Antibody Fv variants against a GntR family transcriptional regulator from Solobacterium

Target, the Solobacterium GntR family regulator: MSWEFRSDQAIYPQLVSIIKRRIVTGVYPAGSKLPSVRELAEESGVNPNTMQRALTGLEQEGLVYTQRTAGRFVSEDKSMLDGIKNEEAKSLTEGYYAKLKKLGYSKAEMIDFINMQGEE

Starting Fv, numbered sequentially along each chain: VH: QVQLQESGPGLVKPSQTLSLTCSFSGFSISSEDTLSGWIRQPSGKGLEWLAHIYSSGNTLYNPSLKSRLTISKDTSKNQVSLKITSVTAADTAVYFCARQDWERIGFSSWGQGTLVTVSS VL: DIQMTQSTSSLSASVGDRVTITCRASLSVLNALNWYQQKPGKAVKLLIYWASDLQSGVPSRFSGSGSGTDYTLTISSLQQEDFATYFCQQSLISPFTFGQGTKLEIK

Computed backbone of the complex, before any changes:
Amino acid sequence: MSWEFRSDQAIYPQLVSIIKRRIVTGVYPAGSKLPSVRELAEESGVNPNTMQRALTGLEQEGLVYTQRTAGRFVSEDKSMLDGIKNEEAKSLTEGYYAKLKKLGYSKAEMIDFINMQGEE
Amino acid sequence: QVQLQESGPGLVKPSQTLSLTCSFSGFSISSEDTLSGWIRQPSGKGLEWLAHIYSSGNTLYNPSLKSRLTISKDTSKNQVSLKITSVTAADTAVYFCARQDWERIGFSSWGQGTLVTVSS
Amino acid sequence: DIQMTQSTSSLSASVGDRVTITCRASLSVLNALNWYQQKPGKAVKLLIYWASDLQSGVPSRFSGSGSGTDYTLTISSLQQEDFATYFCQQSLISPFTFGQGTKLEIK
Repeated sequence: MSWEFRSDQAIYPQLVSIIKRRIVTGVYPAGSKLPSVRELAEESGVNPNTMQRALTGLEQEGLVYTQRTAGRFVSEDKSMLDGIKNEEAKSLTEGYYAKLKKLGYSKAEMIDFINMQGEE
Repeated sequence: QVQLQESGPGLVKPSQTLSLTCSFSGFSISSEDTLSGWIRQPSGKGLEWLAHIYSSGNTLYNPSLKSRLTISKDTSKNQVSLKITSVTAADTAVYFCARQDWERIGFSSWGQGTLVTVSS
Repeated sequence: DIQMTQSTSSLSASVGDRVTITCRASLSVLNALNWYQQKPGKAVKLLIYWASDLQSGVPSRFSGSGSGTDYTLTISSLQQEDFATYFCQQSLISPFTFGQGTKLEIK
């Protein structure tokens, strides 16, 4: 599984964002076992202590939980995960609207741009 | 008393493949607590990380050398090897192998280095 | 890639001096920062890992400090054997990059 980090932005927020996105989109399914810290560090090239910090932070947010000796698991709360995903979609839509409005496009034109995108 | 010893050709002609071997004594390269790597230093220059190989067999490469690098291990001989294809004068350097403890994140043991000169 | 910069390439000091060597990262490395000592004809030696942790067998006159993008190596009372080149290295994310080195010279 590929990990893509921008070299001009802080690594830790990108690391957390990638894992969170994988969780909320189901790449790591709800209730499933996550790869170990060691596996994630080897795959990503990120320091294992930094990876551990990221997973601990996601656990504090409720996106993952630990079962003693069994490892870490994605939250089973699909409603909560869907809520996070939907909030991200809302934030992206607000950004799209604001940026294109500054360029002088109407809402109808913005909808036309979306309709011109292929469904893939 | 972990000891690392590099072995290499000394002189390689341009466009050929440079092959290096690191022999380990005092620990096993199949131990899950270790990873092994190669670092080089051109004359009078700084250190450049080239590659890691984990005890799992997973590898990481410096993208600046793209696909020219191959790192491998032979657990029966307790050896790690590096190949660099299509060498040029820019590949002239002292080559070090090194061992990193998984928990300490630094290269805790280094070989003495072996000089490789690329010249026609 | 995270660029590591040691602004001083060469530094002169006398035995007994307190010496400070600095290292700056282009992005925060979250204390994943190591220091190495290199002498001609010798294996490279790890001194400090995780910004401030002293490697086993390294004299206590060596210490590391810093956070984020700015890190320092300090030698509290310079000894004859400490004249060498010192490198910082980030181990947060591959490629694991080194500073260009600071050569510590007698005088």

All structures and mutation effects described here come from computation, and none has been measured in an experiment.

The first design carries light F96L in CDR-L3, where the phenylalanine only grazes target Gly45. The calculation strongly disfavors it, and the starting Fv remains the working design. No reliable pose emerges for the variant. So slight a contact does not explain the loss, though the ring may help support the neighboring loops.

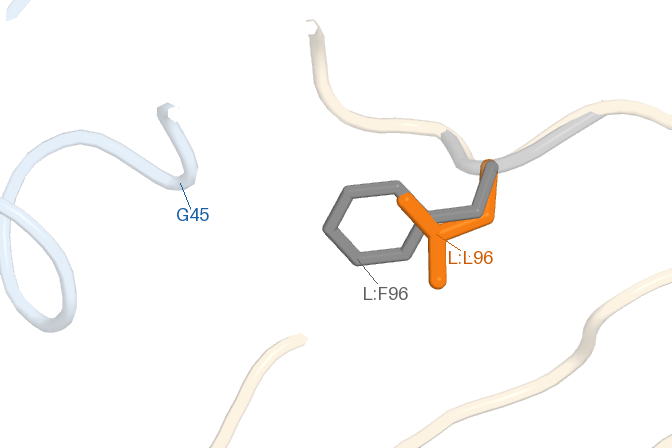
Light F96L laid onto the earlier pose near target Gly45, with the old side chain in gray, the new one in orange and the target in blue. In every panel, a dashed line is a polar contact in that particular model; the description keeps to bonds found in a majority of the models.

Heavy E32D shortens an acidic CDR-H1 residue that has a backbone hydrogen bond with target Arg38. The mutation is predicted to be harmless but brings no gain, and it is not kept. Aspartate makes the same bond, which probably depends little on the length of this side chain.

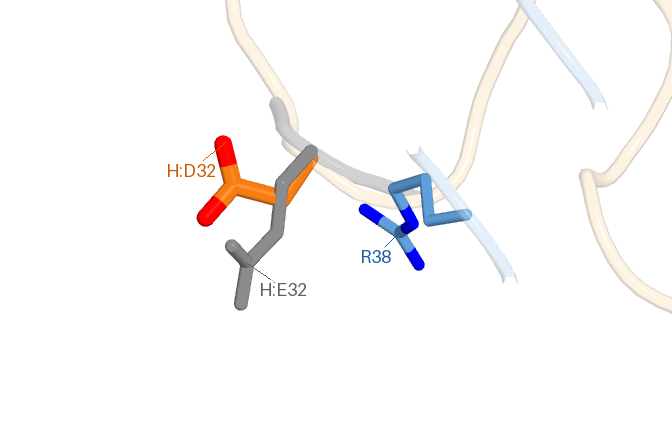
Heavy E32D beside target Arg38.

In CDR-H3, heavy I105F replaces an isoleucine that rests against target Asn47. This design is strongly favored by the calculation and becomes the working design. Phenylalanine keeps the contact with Asn47 and also reaches target Pro48. A flat ring likely covers the amide and the adjacent proline better than a shorter, branched side chain can.

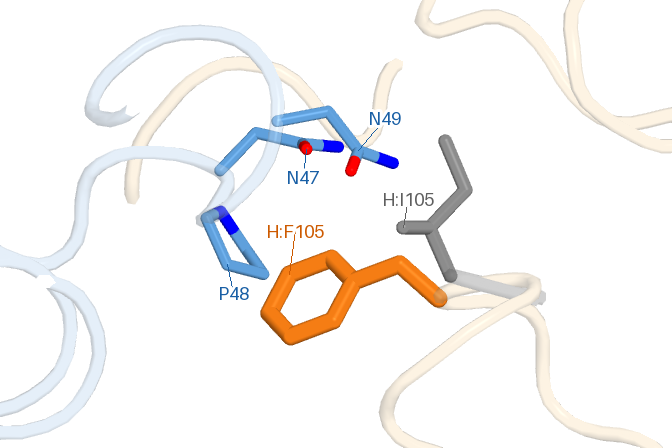
Heavy I105F with target Asn47, Pro48 and Asn49.

Light W50H/F96R changes the CDR-L2 tryptophan lying against target Asn47 and Asn49, together with the phenylalanine near target Gly45. The pair is predicted to be very harmful and is dropped. The Fv cannot be placed on the target with confidence. Histidine offers less surface than tryptophan, and arginine may bring a charge to where the heavy and light chains meet, but their effects cannot be separated.

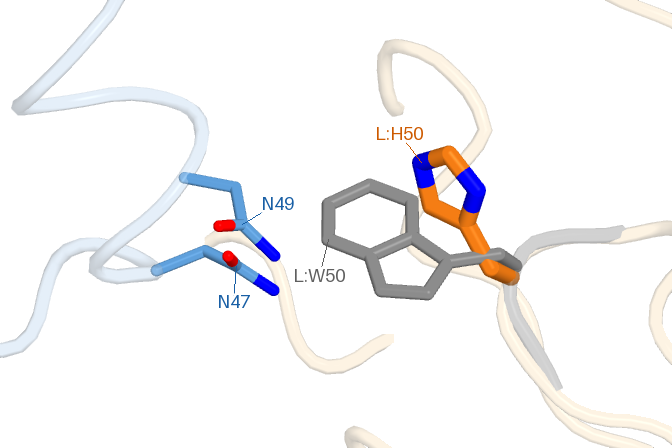
Light W50H overlaid on the earlier pose, with target Asn47 and Asn49.

The next design is heavy F105W/light I93H. Heavy Phe105 covers target Asn47 and Pro48, while light Ile93 in CDR-L3 sits against target Phe5, Ile11 and Val46. The calculation disfavors the combination by a wide margin, so the working design stands. There is no dependable pose to inspect. Tryptophan could be too bulky, or histidine too polar for its hydrophobic neighbors, or both.

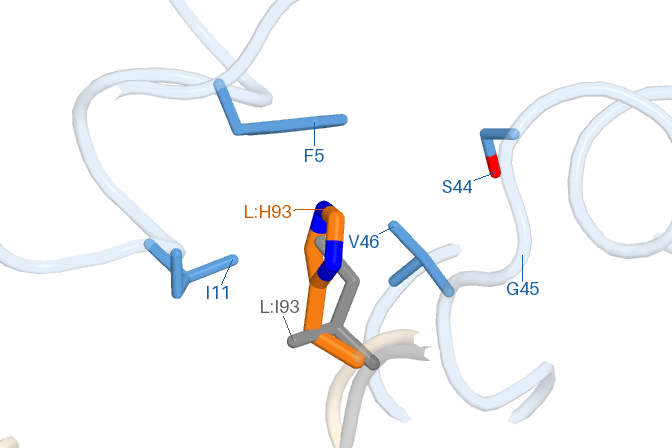
Light I93H on the earlier pose, among target Phe5, Ile11 and Val46.

Light I93G, made alone, removes the side chain that meets target Phe5, Ile11 and Val46. It is predicted to be very harmful and is not carried forward. The modelled complex has no well-defined arrangement. Glycine presumably leaves the hydrophobic patch uncovered, and it may also loosen a loop whose adjacent residues make backbone hydrogen bonds with target Gly45 and Asn47.

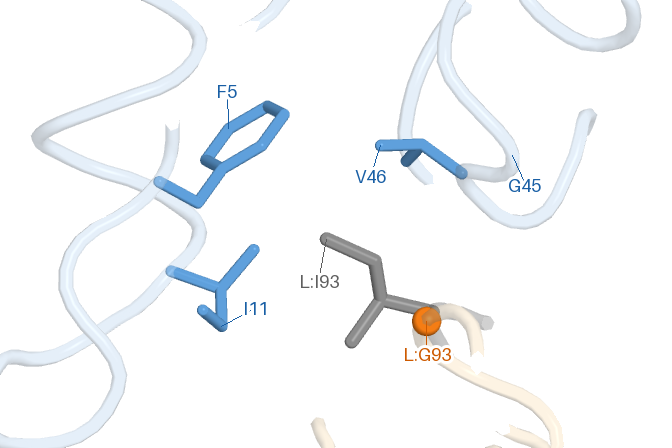
Light I93G superposed on the earlier pose, with target Phe5, Ile11, Gly45 and Val46.

Heavy F105Y/S108D adds a hydroxyl to the ring over target Asn47 and Pro48, and puts an acid in place of a CDR-H3 serine that has no lasting contact with the target. The calculation favors this pair, and both mutations enter the working design. Heavy Tyr105 touches the same residues as phenylalanine did, and heavy Asp108 finds no steady partner on the target, so these contacts do not explain the gain. A more polar ring or an indirect effect on the loop could be responsible, and neither mutation can be credited alone.

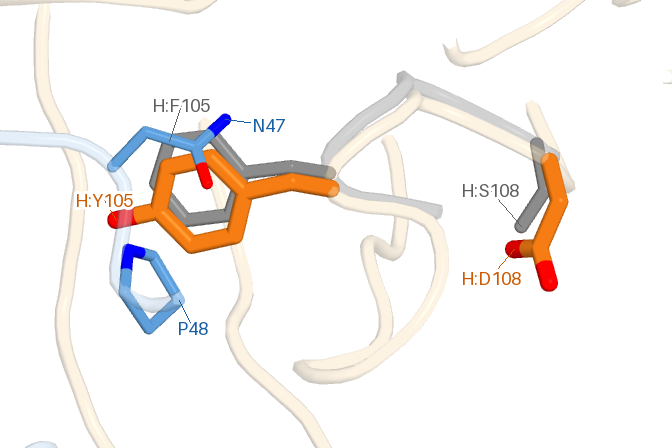
Heavy F105Y/S108D with target Asn47 and Pro48.

Light S91V alters a CDR-L3 serine that hydrogen bonds to target Asn47 through both backbone and side chain. The predicted effect is neutral, and serine stays. Valine retains only the backbone bond, while elsewhere heavy Trp102 gains a contact with target Ala41. Either the hydroxyl contributes little or the added packing makes up for its loss.

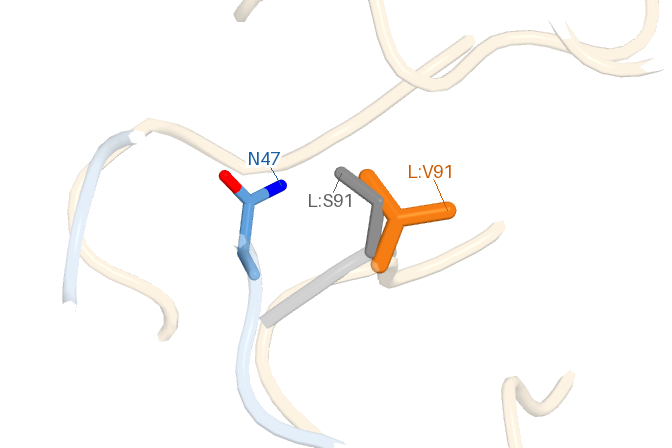
Light S91V next to target Asn47.

Light L30G/I93G strips the side chains from the CDR-L1 leucine against target Tyr12 and the isoleucine against target Phe5, Ile11 and Val46. Strongly disfavored by the calculation, the design is set aside. It yields no trustworthy pose. Light I93G was already very harmful by itself in the predictions, so this result says little about light position 30.

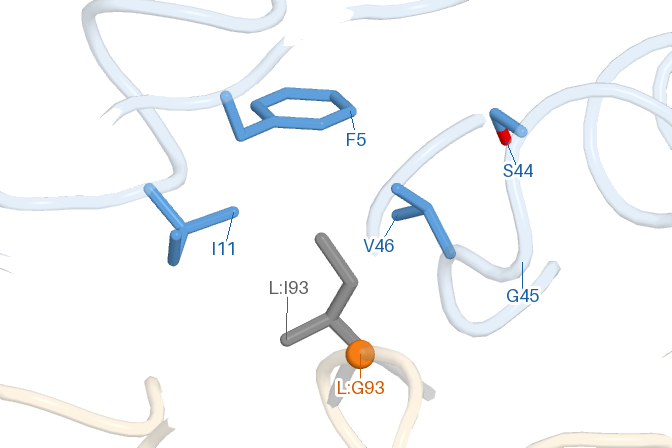
Light I93G placed on the earlier pose, facing target Phe5, Ile11 and Val46.

In light L27A/I93Y, alanine replaces a CDR-L1 leucine that touches target Gln9, and tyrosine replaces the isoleucine on the target's hydrophobic patch. Together they are predicted to be very harmful, and neither is kept. The position of the Fv becomes uncertain. Tyrosine may be too large for a site that suits isoleucine, in line with the other designs that change light Ile93, although trimming light Leu27 could also contribute.

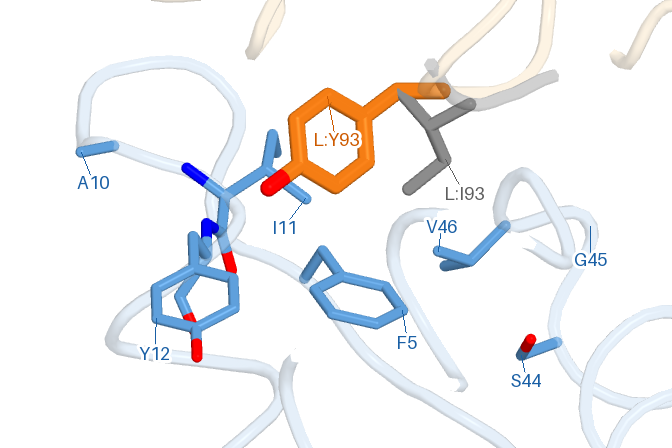
Light I93Y overlaid on the earlier pose, near target Phe5, Ile11, Tyr12 and Val46.

Heavy N58E changes a CDR-H2 asparagine that hydrogen bonds to target Glu42. The calculation strongly disfavors it, and asparagine is retained. The new glutamate hardly reaches Glu42. Farther away, heavy Glu103 loses its backbone hydrogen bond with target Asn49, and light Ser91 loses its side-chain bond to target Asn47. The likely cause is that a hydrogen bond donor has become an acid facing another acid, with the repulsion shifting the wider interface.

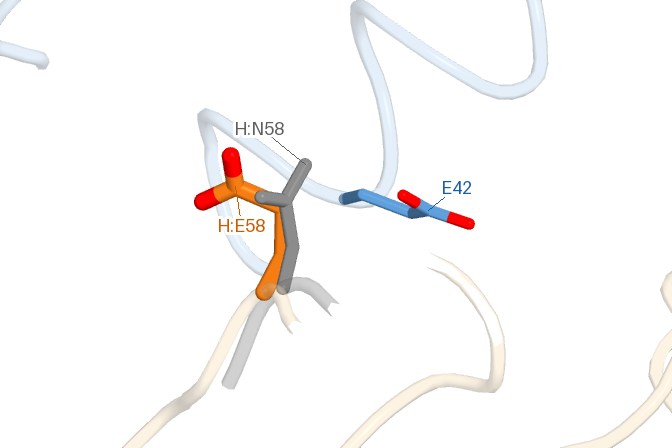
Heavy N58E and target Glu42.

Light L30D/L92D puts aspartates in place of the leucine against target Tyr12 and a CDR-L3 leucine that contacts target Ile11 and Thr50 and bonds backbone to backbone with target Asn47. The pair is predicted to be harmless, with no advantage, and the working design is unchanged. Light Asp30 forms a salt bridge with target Arg53, while light Asp92 keeps the backbone bond and hydrogen bonds to Thr50. The new polar interactions appear roughly to balance the lost hydrophobic packing.

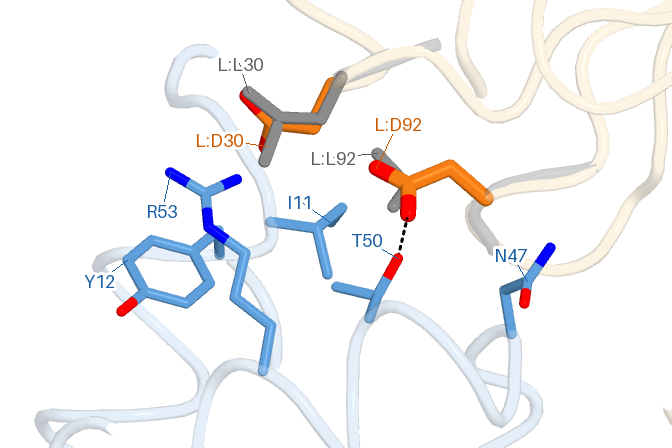
Light L30D/L92D with target Ile11, Tyr12, Asn47, Thr50 and Arg53.

Heavy E32D comes up again, now with heavy Tyr105 and Asp108 present and the glutamate still making its backbone hydrogen bond with target Arg38. The calculation neither favors nor disfavors it, so glutamate remains. The bond persists with aspartate, again suggesting that either acid serves here.

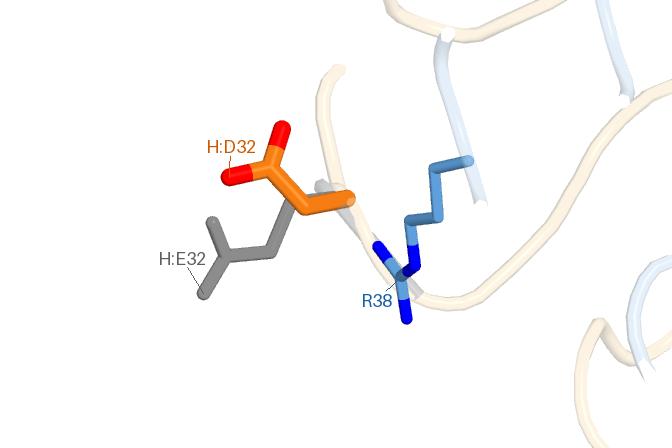
Heavy E32D shown with target Arg38.

Heavy W102L reduces a CDR-H3 side chain that spans target Arg38, Glu42 and Pro48. This mutation is predicted to be harmful and is left out. Leucine holds on to Arg38 alone. The broad indole is probably needed to lie along the long charged side chains and reach the proline at the same time.

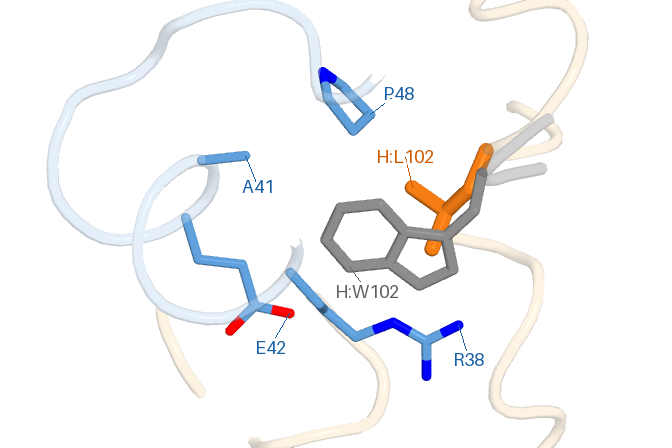
Heavy W102L with target Arg38, Ala41, Glu42 and Pro48.

Light L30D, on its own, exchanges the leucine against target Tyr12 for aspartate. It is predicted to be helpful and joins the working design. The aspartate only brushes target Tyr12 and Arg53, without the salt bridge seen in light L30D/L92D, so direct contacts explain little. A looser attraction to the positive arginine is plausible. Since the double mutation gave no gain on the same background, light L92D seems to cancel the benefit, perhaps by giving up the packing on target Ile11 and Thr50.

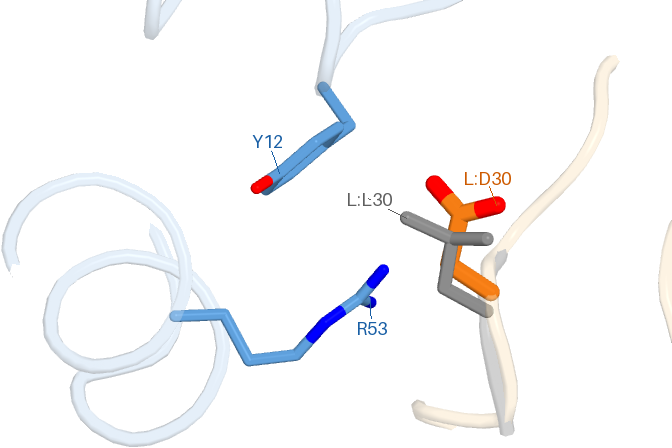
Light L30D near target Tyr12 and Arg53.

Heavy Y105R swaps the ring over target Asn47 and Pro48 for a long, positively charged side chain. The design is strongly disfavored by the calculation, and tyrosine stays. Arginine still touches both residues, so contact alone does not account for the difference. Its flexible chain may fit this surface less closely than a ring, and its charge may be costly to bury without an acidic partner.

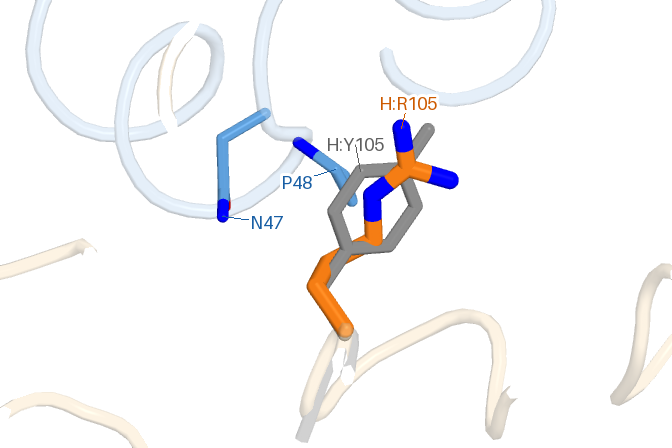
Heavy Y105R against target Asn47 and Pro48.

The best design overall carries heavy I105Y/S108D and light L30D. The calculation strongly favors it over the starting Fv, and its interface is predicted with confidence.

Its sequence: VH: QVQLQESGPGLVKPSQTLSLTCSFSGFSISSEDTLSGWIRQPSGKGLEWLAHIYSSGNTLYNPSLKSRLTISKDTSKNQVSLKITSVTAADTAVYFCARQDWERYGFDSWGQGTLVTVSS VL: DIQMTQSTSSLSASVGDRVTITCRASLSVDNALNWYQQKPGKAVKLLIYWASDLQSGVPSRFSGSGSGTDYTLTISSLQQEDFATYFCQQSLISPFTFGQGTKLEIK

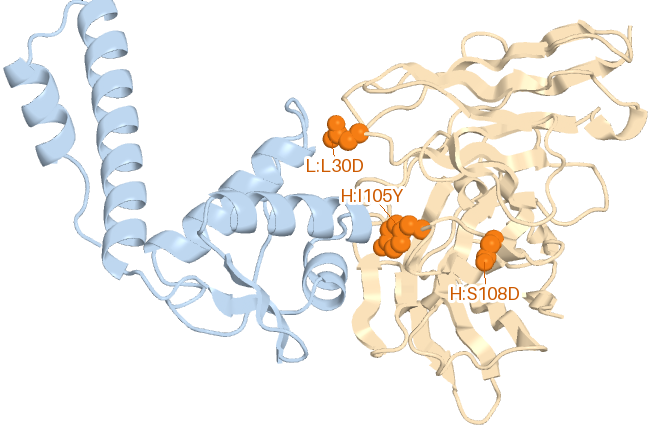
The whole final complex, with the target in pale blue, the Fv in pale orange and the side chains of heavy Tyr105, heavy Asp108 and light Asp30 as orange spheres.

Against this target, the predictions favor aromatic side chains around target Asn47, Pro48 and Asn49. Heavy position 105 does best with phenylalanine or tyrosine, the latter tested only alongside heavy Asp108. Heavy Trp102 links target Pro48 to the helix bearing Arg38 and Glu42. Light Trp50 covers target Asn49, though its contribution is never isolated. In CDR-L3, the predictions favor light Ile93 on the patch formed by target Phe5, Ile11 and Val46, phenylalanine at light position 96, and probably leucine at light position 92, with the loop's backbone bonded to target Gly45 and Asn47.

Around this core, the favored residues complement the target's charges. Neutral hydrogen bond donors, heavy Ser56 and Asn58, face target Glu42, heavy Asp33 forms a salt bridge with target Arg38 in the final model, and light Asp30 lies near target Arg53. Heavy position 32 tolerates aspartate and light position 91 tolerates valine, each keeping its backbone bond. The calculation argues against an acid at heavy 58, arginine at heavy 105, leucine in place of the rings at heavy 102 or light 96, and loss of the isoleucine at light 93.